The target is a heavy-metal-associated domain-containing protein from a Deltaproteobacteria bacterium.

Target sequence: MSAVVNLTVEGMTCGGCASSVRRVLAEDEAVLEVLEVNVAERRASLRVDEARLDRARLAQRVEDAGFSVPE

Starting antibody Fv, numbered sequentially along each chain (H: marks heavy, L: light, and target residues have no prefix): VH: EVQLQQSGVELVRAGSSVKMSCKASGYTSTDYAMNWVKQRPGQGLEWIGYNDMEDGEATYNEKFKGKTTLTVDKSSNTAYMQLRSLTSEDSAVYFCARMPPHRGFAFLNYWGQGTTLTVSS VL: DIQMTQIPSSLSASLGDRVSISCRASQDVSKNVNWYQQKPDGTIKLLIYFANRLRSGVPSRFSGSGSGTDYSLTISNLEQEDIATYFCQQTYSSPFTFGGGTKLEIK

Modelled complex:
């Protein structure tokens, strides 16, 4: 079962930030596709496998890239 | 899980050099910086510098620039710190710590277990 | 270099207490302050980054606050496992200096 999930990602200021966020999220086992990382709107849009989804793990991956997912 | 494994305890004579290592596992990406931090017995933490693991560039605390050389082996996800001209002032625990790339918030989110260096006369 | 003055250097409190640790930077660091915990066995972990952001997986009884030059770490409802030394660090400018540490003991 797939679904679209949007994460708010704070701290992004440039395209290189978006690339880092895309890379770390794409490595997650639940993420089927990174649809968009929008710096201006502070949003990452993902298609996910709902059975494997773990929002805390996704937040940690974003932190590992140097950004923040507020609650 | 990201883990940083540091090389073992070092007992060395004054005047010599030592090279210690820090190997990262649990991620395959090299898009991060490896920091080094010194802690003398009973004292606080002192920042030494970091390597960008992607391009190998080193940034040093000026205090340590003549004492240390920071290098990387990108293919093995391993950072190295060489200390030269050792004195008793260099006896300490040395930590490696992973920092996200410079494009976002800077913090040391994963730490190695530390390498204890003892310099004898 | 930016100096980080951390107060107190040691602290004794009871289980269940609420304590605060202060960290003052020698210049404005624009919330670029992190807090670390060093357990008695020497292991170090990140608690708080960017002054008030809780590291994923850290208990919510830890909180951070501050701006400009003045920052604090608050630990509510102290537990036995909180016995540690706590360090602040600024990452506003190189070198990324640490505070002197606060050793927390539970009486």
């Amino acid at each position: 079962m797939s679904a679209v999930v949007n994460l708010t990602v704070e701290g992004m200021t440039c395209g290189g930030c978006a690339s880092s966020v895309r890379r770390v999220l794409a490595e997650d086992e639940a993420v089927l596709e990174v649809l968009e990382v929008n710096v201006a709107e502070r949003r990452a849009s993902l298609r996910v496998d709902e059975a494997r989804l773990d929002r805390a793990r996704l937040a940690q991956r974003v932190e590992d890239a140097g950004f923040s997912v507020p609650e | 899980e990201v883990q940083l494994q540091q090389s073992g305890v070092e007992l060395v004579r004054a005047g010599s050099s030592v090279k210690m290592s820090c190997k990262a596992s649990g991620y395959t990406s090299t898009d991060y910086a490896m920091n080094w931090v010194k802690q003398r017995p009973g004292q606080g933490l002192e920042w030494i510098g970091y390597n960008d693991m992607e391009d190998g560039e080193a940034t040093y605390n000026e205090k340590f620039k003549g004492k240390t050389t920071l290098t990387v082996d990108k293919s093995s996800n391993t950072a190295y710190m060489q200390l030269r001209s050792l004195t008793s002032e260099d006896s300490a625990v040395y930590f490696c710590a992973r920092m996200p790339p410079h494009r976002g918030f800077a913090f040391l989110n994963y730490w190695g277990q530390g390498t204890t260096l003892t310099v004898s006369s | 270099d930016i100096q980080m003055t951390q107060i107190p250097s040691s602290l004794s409190a009871s289980l269940g207490d609420r304590v605060s640790i202060s960290c003052r930077a020698s210049q404005d660091v624009s919330k670029n302050v992190n807090w670390y915990q060093q357990k008695p066995d020497g292991t170090i972990k990140l608690l708080i980054y960017f002054a008030n952001r809780l590291r994923s997986g850290v208990p919510s009884r830890f909180s951070g606050s501050g701006s400009g030059t003045d920052y604090s770490l608050t630990i509510s409802n102290l537990e036995q496992e909180d016995i540690a030394t706590y360090f602040c660090q600024q990452t506003y400018s190189s070198p990324f200096t640490f505070g002197g540490g606060t050793k927390l003991e539970i009486k």

All structures and binding effects described here are computed predictions, not measurements.

The first mutant combines H:P101F, H:R103P and H:F107R in CDR-H3. H:P101 grazes D64 and A65, H:R103 hydrogen-bonds to S20 near the like-charged R23, and H:F107 rests against E63. It scores below the starting design, which remains the incumbent. No reliable pose emerges; moving a proline and replacing an aromatic ring may disturb the loop's shape.

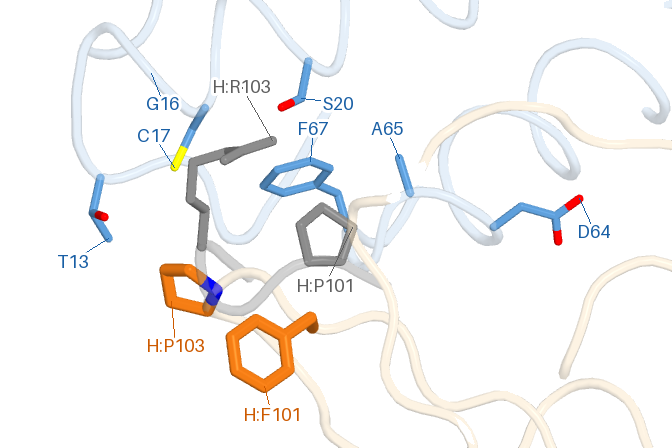
H:R103P and H:P101F near S20, D64 and A65, with old side chains gray, new ones orange and target residues blue. Only one of the repeated predictions is pictured each time, with dashes for its possible hydrogen bonds; a bond that most other predictions lack is treated as absent in the text.

Next come H:Y27R, H:R98K and L:R55L. H:Y27 has no steady contact, H:R98 brushes D64, and L:R55 forms a salt bridge with E63. Predicted binding is about the same, and the incumbent stays. H:R27 hydrogen-bonds to the backbone of target E27 but approaches the positive R61, while H:K98 makes no lasting contact. L:L55 lies against E63, which gains a hydrogen bond from L:S56 and loses one from L:Y49. These changes may cancel.

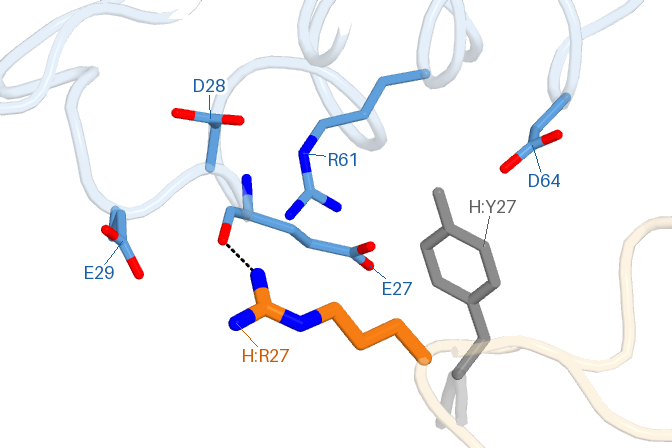
H:Y27R with target E27, D28, E29, R61 and D64.

H:T28V and H:D31L in CDR-H1 are paired with L:S56R in CDR-L2. H:T28 has no steady partner, H:D31 salt-bridges to R23, and L:S56 touches Q60 and bonds to E63 through its backbone. Predicted binding is stronger, and this mutant becomes the incumbent. H:V28 stays out of contact. H:L31 settles against S20 and R23, H:E54 takes over the salt bridge, and H:R103 leaves S20 and R23. L:R56 keeps the backbone bond, lies along A59 and E63, and hydrogen-bonds to the V69 backbone. Broader packing and less charge repulsion could both help, though no substitution is isolated.

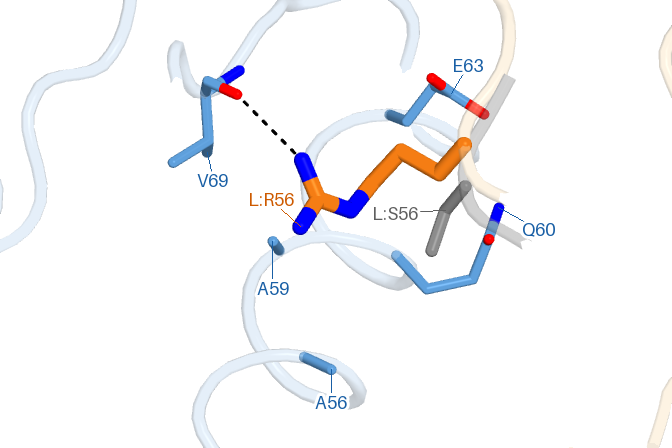
L:S56R with A56, A59, Q60, E63 and V69.

The following mutant carries H:E54Y, L:Y49S and L:R55H. H:E54 in CDR-H2 pairs with R23 and L:R55 with E63, while the framework residue L:Y49 leans on E63 and hydrogen-bonds to it and S68. The mutant scores far below the incumbent. Its pose is uncertain, plausibly because both charge pairs and an aromatic ring are removed together.

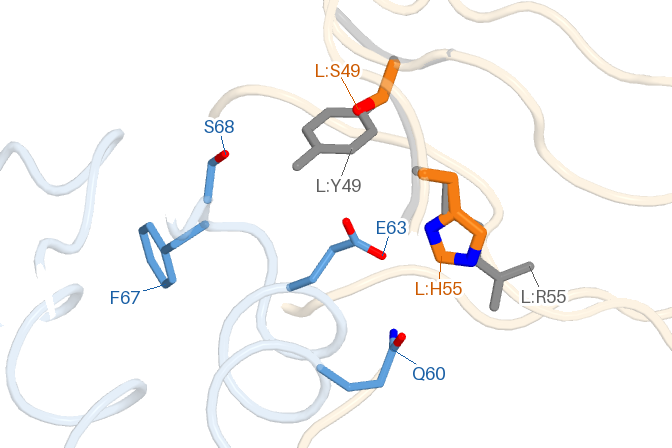
L:Y49S and L:R55H, laid onto the incumbent's pose, with Q60, E63, F67 and S68.

H:L31Q, H:E54D and H:G104W alter the leucine against S20 and R23, the glutamate paired with R23, and a CDR-H3 glycine that skims G66 and F67. Predicted binding is much weaker. The model finds no dependable pose. Tryptophan may not fit where glycine sat, but the other substitutions could contribute.

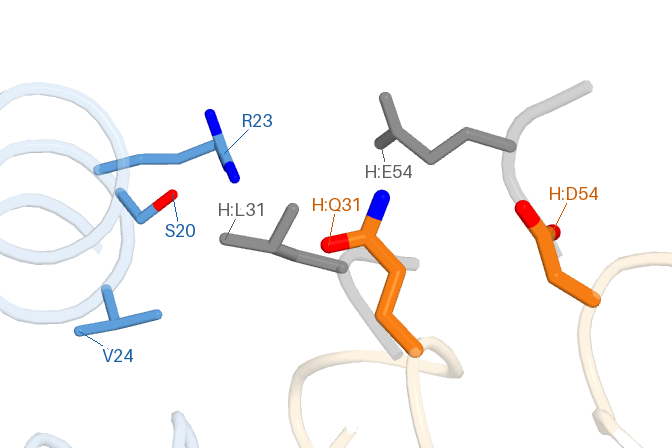
H:L31Q and H:E54D with S20, R23 and V24.

H:R103P and H:F107R return, now with H:G104E. In the incumbent, H:R103 lies against G16 and C17, H:G104 skims G66 and F67, and H:F107 covers E63 and G66. The result falls far below the incumbent. No trustworthy pose is available to explain it, though adding proline while removing glycine could restrict the loop's backbone.

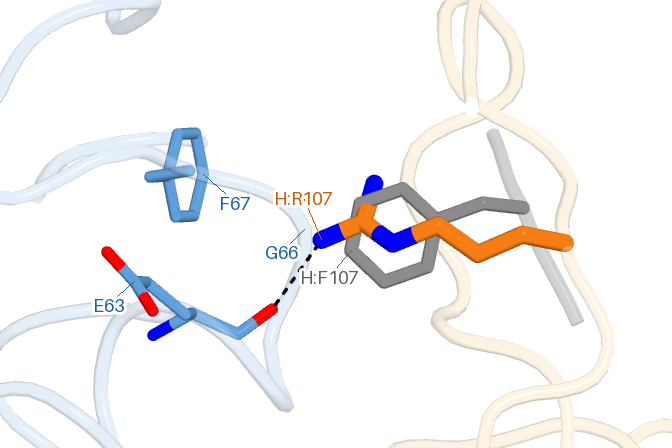
H:F107R with E63, G66 and F67.

L:R53I alone replaces the CDR-L2 arginine that salt-bridges to E10. The mutant scores above the incumbent and takes its place. L:I53 only brushes S68, and L:Y49 loses its hydrogen bond to that serine. The contacts do not explain the gain; perhaps the salt bridge never repaid the cost of desolvating and ordering a long, charged side chain.

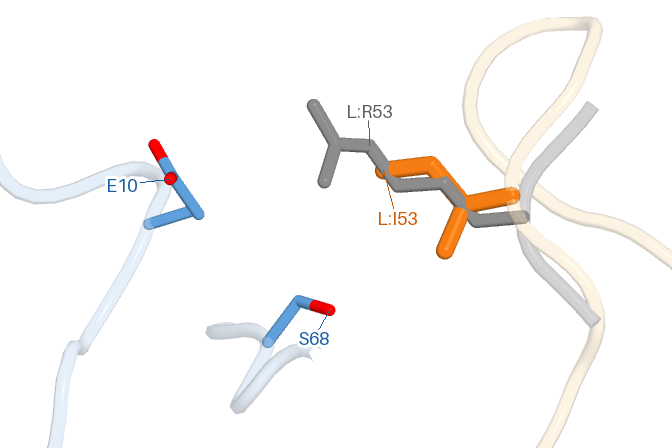
L:R53I with E10 and S68.

H:Y27F, H:F105I and H:Y110F change three aromatics. H:Y27 now hydrogen-bonds to target E27 and rests on it and R61. H:F105 covers G11, G66 and F67, with a backbone-to-backbone hydrogen bond to G66, and H:Y110 bonds to Q60 and D64. Predicted binding is far weaker. With no credible pose, the loss of the tyrosine hydroxyls and of the flat ring at H:105 are both possible causes.

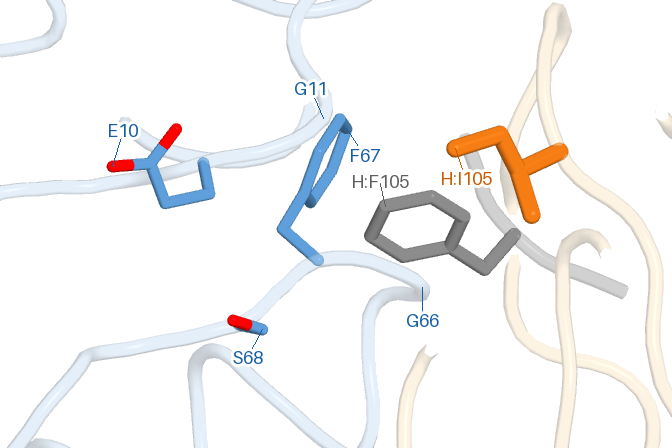
H:F105I with E10, G11, G66, F67 and S68.

H:G104L changes only the glycine, which lies in light contact with G11, C17, G66 and F67. This mutant scores far below the incumbent. It yields no reliable pose. The site probably lacks room for a large side chain, or the loop needs glycine's backbone freedom; either fits the earlier tryptophan and glutamate mutants.

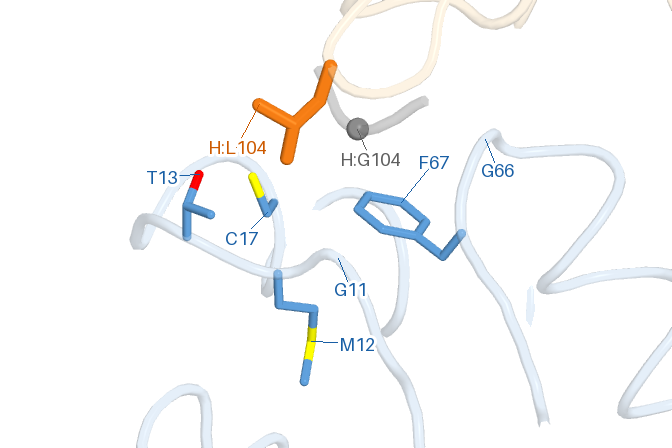
H:G104L with G11, M12, T13, C17, G66 and F67.

L:Y49R puts a positive charge in place of the tyrosine that rests on and hydrogen-bonds to E63. Predicted binding is much weaker. Instead of pairing with E63, L:R49 bonds to the backbone of G66 and F67, and the pose shifts. H:R98 gains a salt bridge with D64, while H:Y27 loses target E27 and R61. The ring may have been holding the antibody in register.

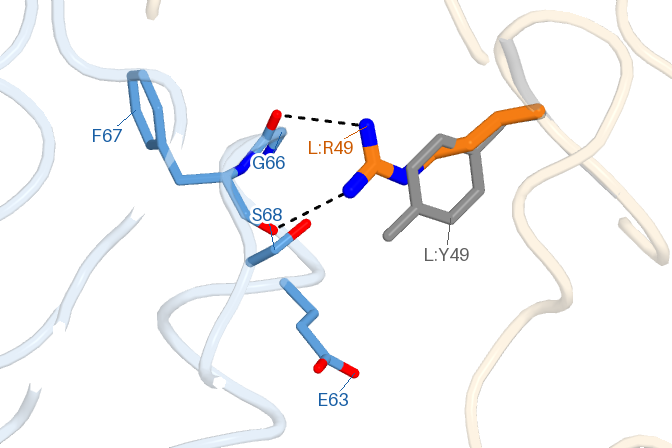
L:Y49R with E63, G66, F67 and S68, the old binder laid onto the new pose.

H:Y27E swaps out the CDR-H1 tyrosine that bonds to target E27 and lies against it and R61. Here predicted binding is stronger, and the substitution is carried forward. H:E27 only grazes R61; elsewhere, L:I53 settles onto S68 and H:Y110 lets go of Q60. A negative charge may suit the neighborhood of R61, although no salt bridge appears.

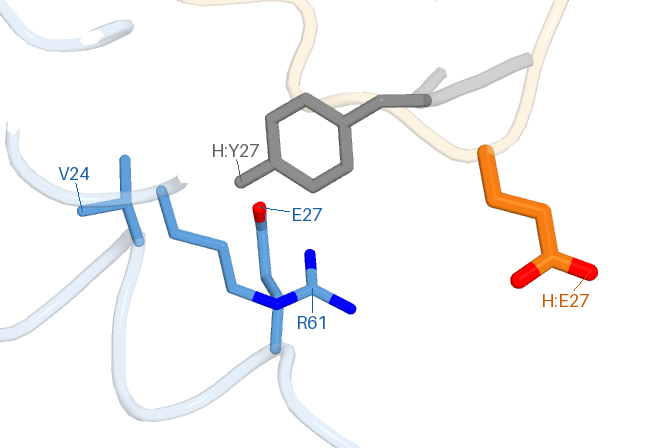
H:Y27E with target V24, E27 and R61.

H:L31E, H:E54W and L:R55M are tested together. H:L31 rests on S20 and R23, H:E54 pairs with R23, and L:R55 now only brushes E63. The combination scores far below the incumbent. Neither new heavy-chain residue keeps a steady contact, and although L:M55 lies against E63, L:R56 loses its backbone bond there. Giving up both the packing and the salt bridge at R23 is a likely cost.

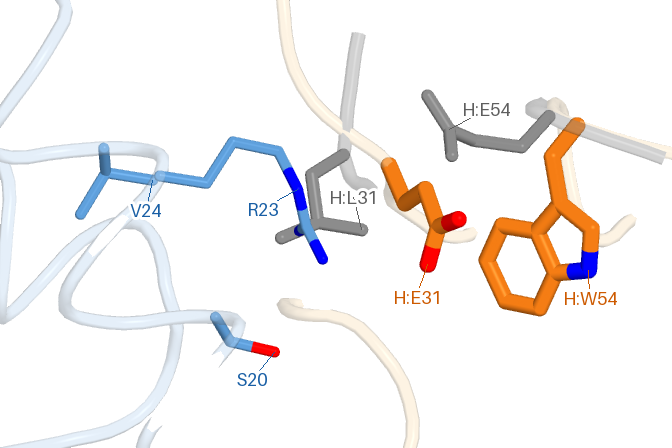
H:L31E and H:E54W with S20, R23 and V24.

L:Y49F removes just the hydroxyl from the tyrosine that bonds to and leans on E63. The mutant scores level with the incumbent, which is kept. L:F49 still rests against E63 without the hydrogen bond. Set beside the arginine result, this suggests that the ring matters more than its hydroxyl.

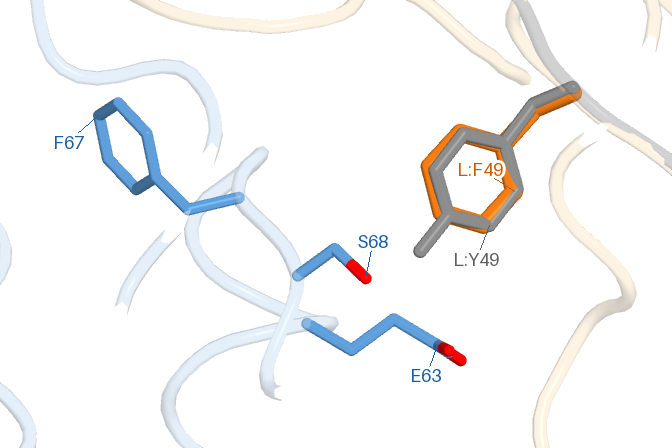
L:Y49F with E63, F67 and S68.

Another mutant combines H:E54D, H:F107M and L:R55W. H:E54 pairs with R23, H:F107 covers E63 and G66, and L:R55 brushes E63. Predicted binding is far weaker. H:D54 preserves the salt bridge, but H:M107 hardly reaches the target. L:W55 lies on E63 while L:Y49 loses contact with it, and H:N109 releases D64. New polar contacts, including a salt bridge from L:R56 to E63, apparently cannot offset the disturbed aromatic packing.

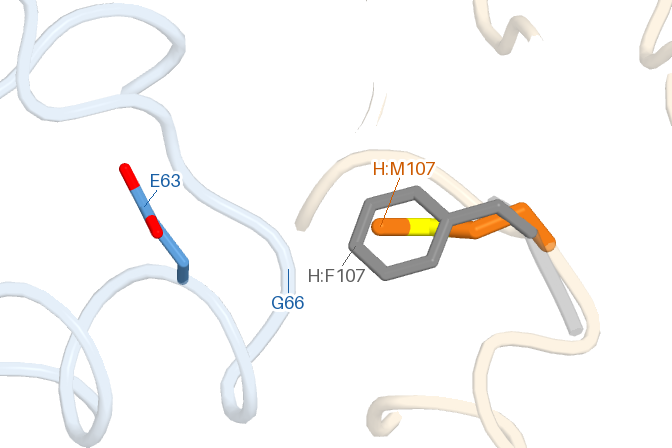
H:F107M with E63 and G66.

H:T30Q, H:R103Y and H:N109S replace a threonine hydrogen-bonded to R23, the arginine against G16 and C17, and an asparagine hydrogen-bonded to D64. The mutant scores above the incumbent and replaces it. H:Q30 merely grazes R23 and H:S109 has no steady contact, while H:Y103 spreads over C14, G16 and C17. A flat ring plausibly suits these small residues, though its contribution is not isolated.

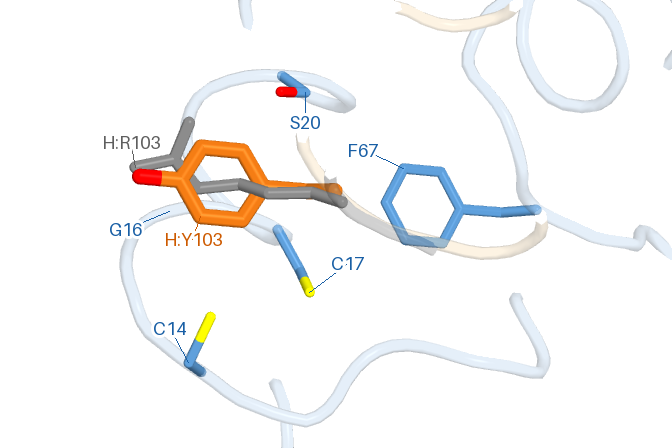
H:R103Y with C14, G16, C17, S20 and F67.

This mutant is the best overall and scores far above the start, with a confidently predicted interface. It carries H:Y27E, H:T28V, H:T30Q, H:D31L, H:R103Y, H:N109S, L:R53I and L:S56R.

Final sequence: VH: EVQLQQSGVELVRAGSSVKMSCKASGEVSQLYAMNWVKQRPGQGLEWIGYNDMEDGEATYNEKFKGKTTLTVDKSSNTAYMQLRSLTSEDSAVYFCARMPPHYGFAFLSYWGQGTTLTVSS VL: DIQMTQIPSSLSASLGDRVSISCRASQDVSKNVNWYQQKPDGTIKLLIYFANILRRGVPSRFSGSGSGTDYSLTISNLEQEDIATYFCQQTYSSPFTFGGGTKLEIK

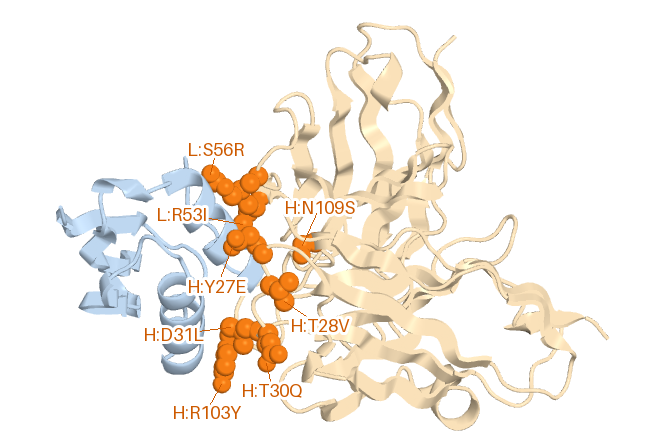
The final complex, with the target pale blue, the binder pale orange and side chains that differ from the start as orange spheres.

The predictions favor aromatic rings over the target's small residues and exposed backbone: H:Y103 on C14, G16 and C17, H:F105 on G11, G66 and F67, and H:F107 on E63 and G66. Tyrosine or phenylalanine serves at L:49 against E63, and H:Y110 holds D64. Around R23, the favored arrangement is a hydrophobic H:L31 beside an acidic H:E54. L:R55 pairs with E63, while the long L:R56 runs along the helix from A59 to E63 and reaches the V69 backbone and E71. Several of these preferences rest only on combined substitutions.

Single substitutions give the clearest guidance: the predictions favor glutamate over tyrosine at H:27, isoleucine over arginine at L:53, and keeping glycine at H:104. They argue against bulk at that glycine, against arginine at L:49, and against assuming that every salt bridge or hydrogen bond is worth preserving.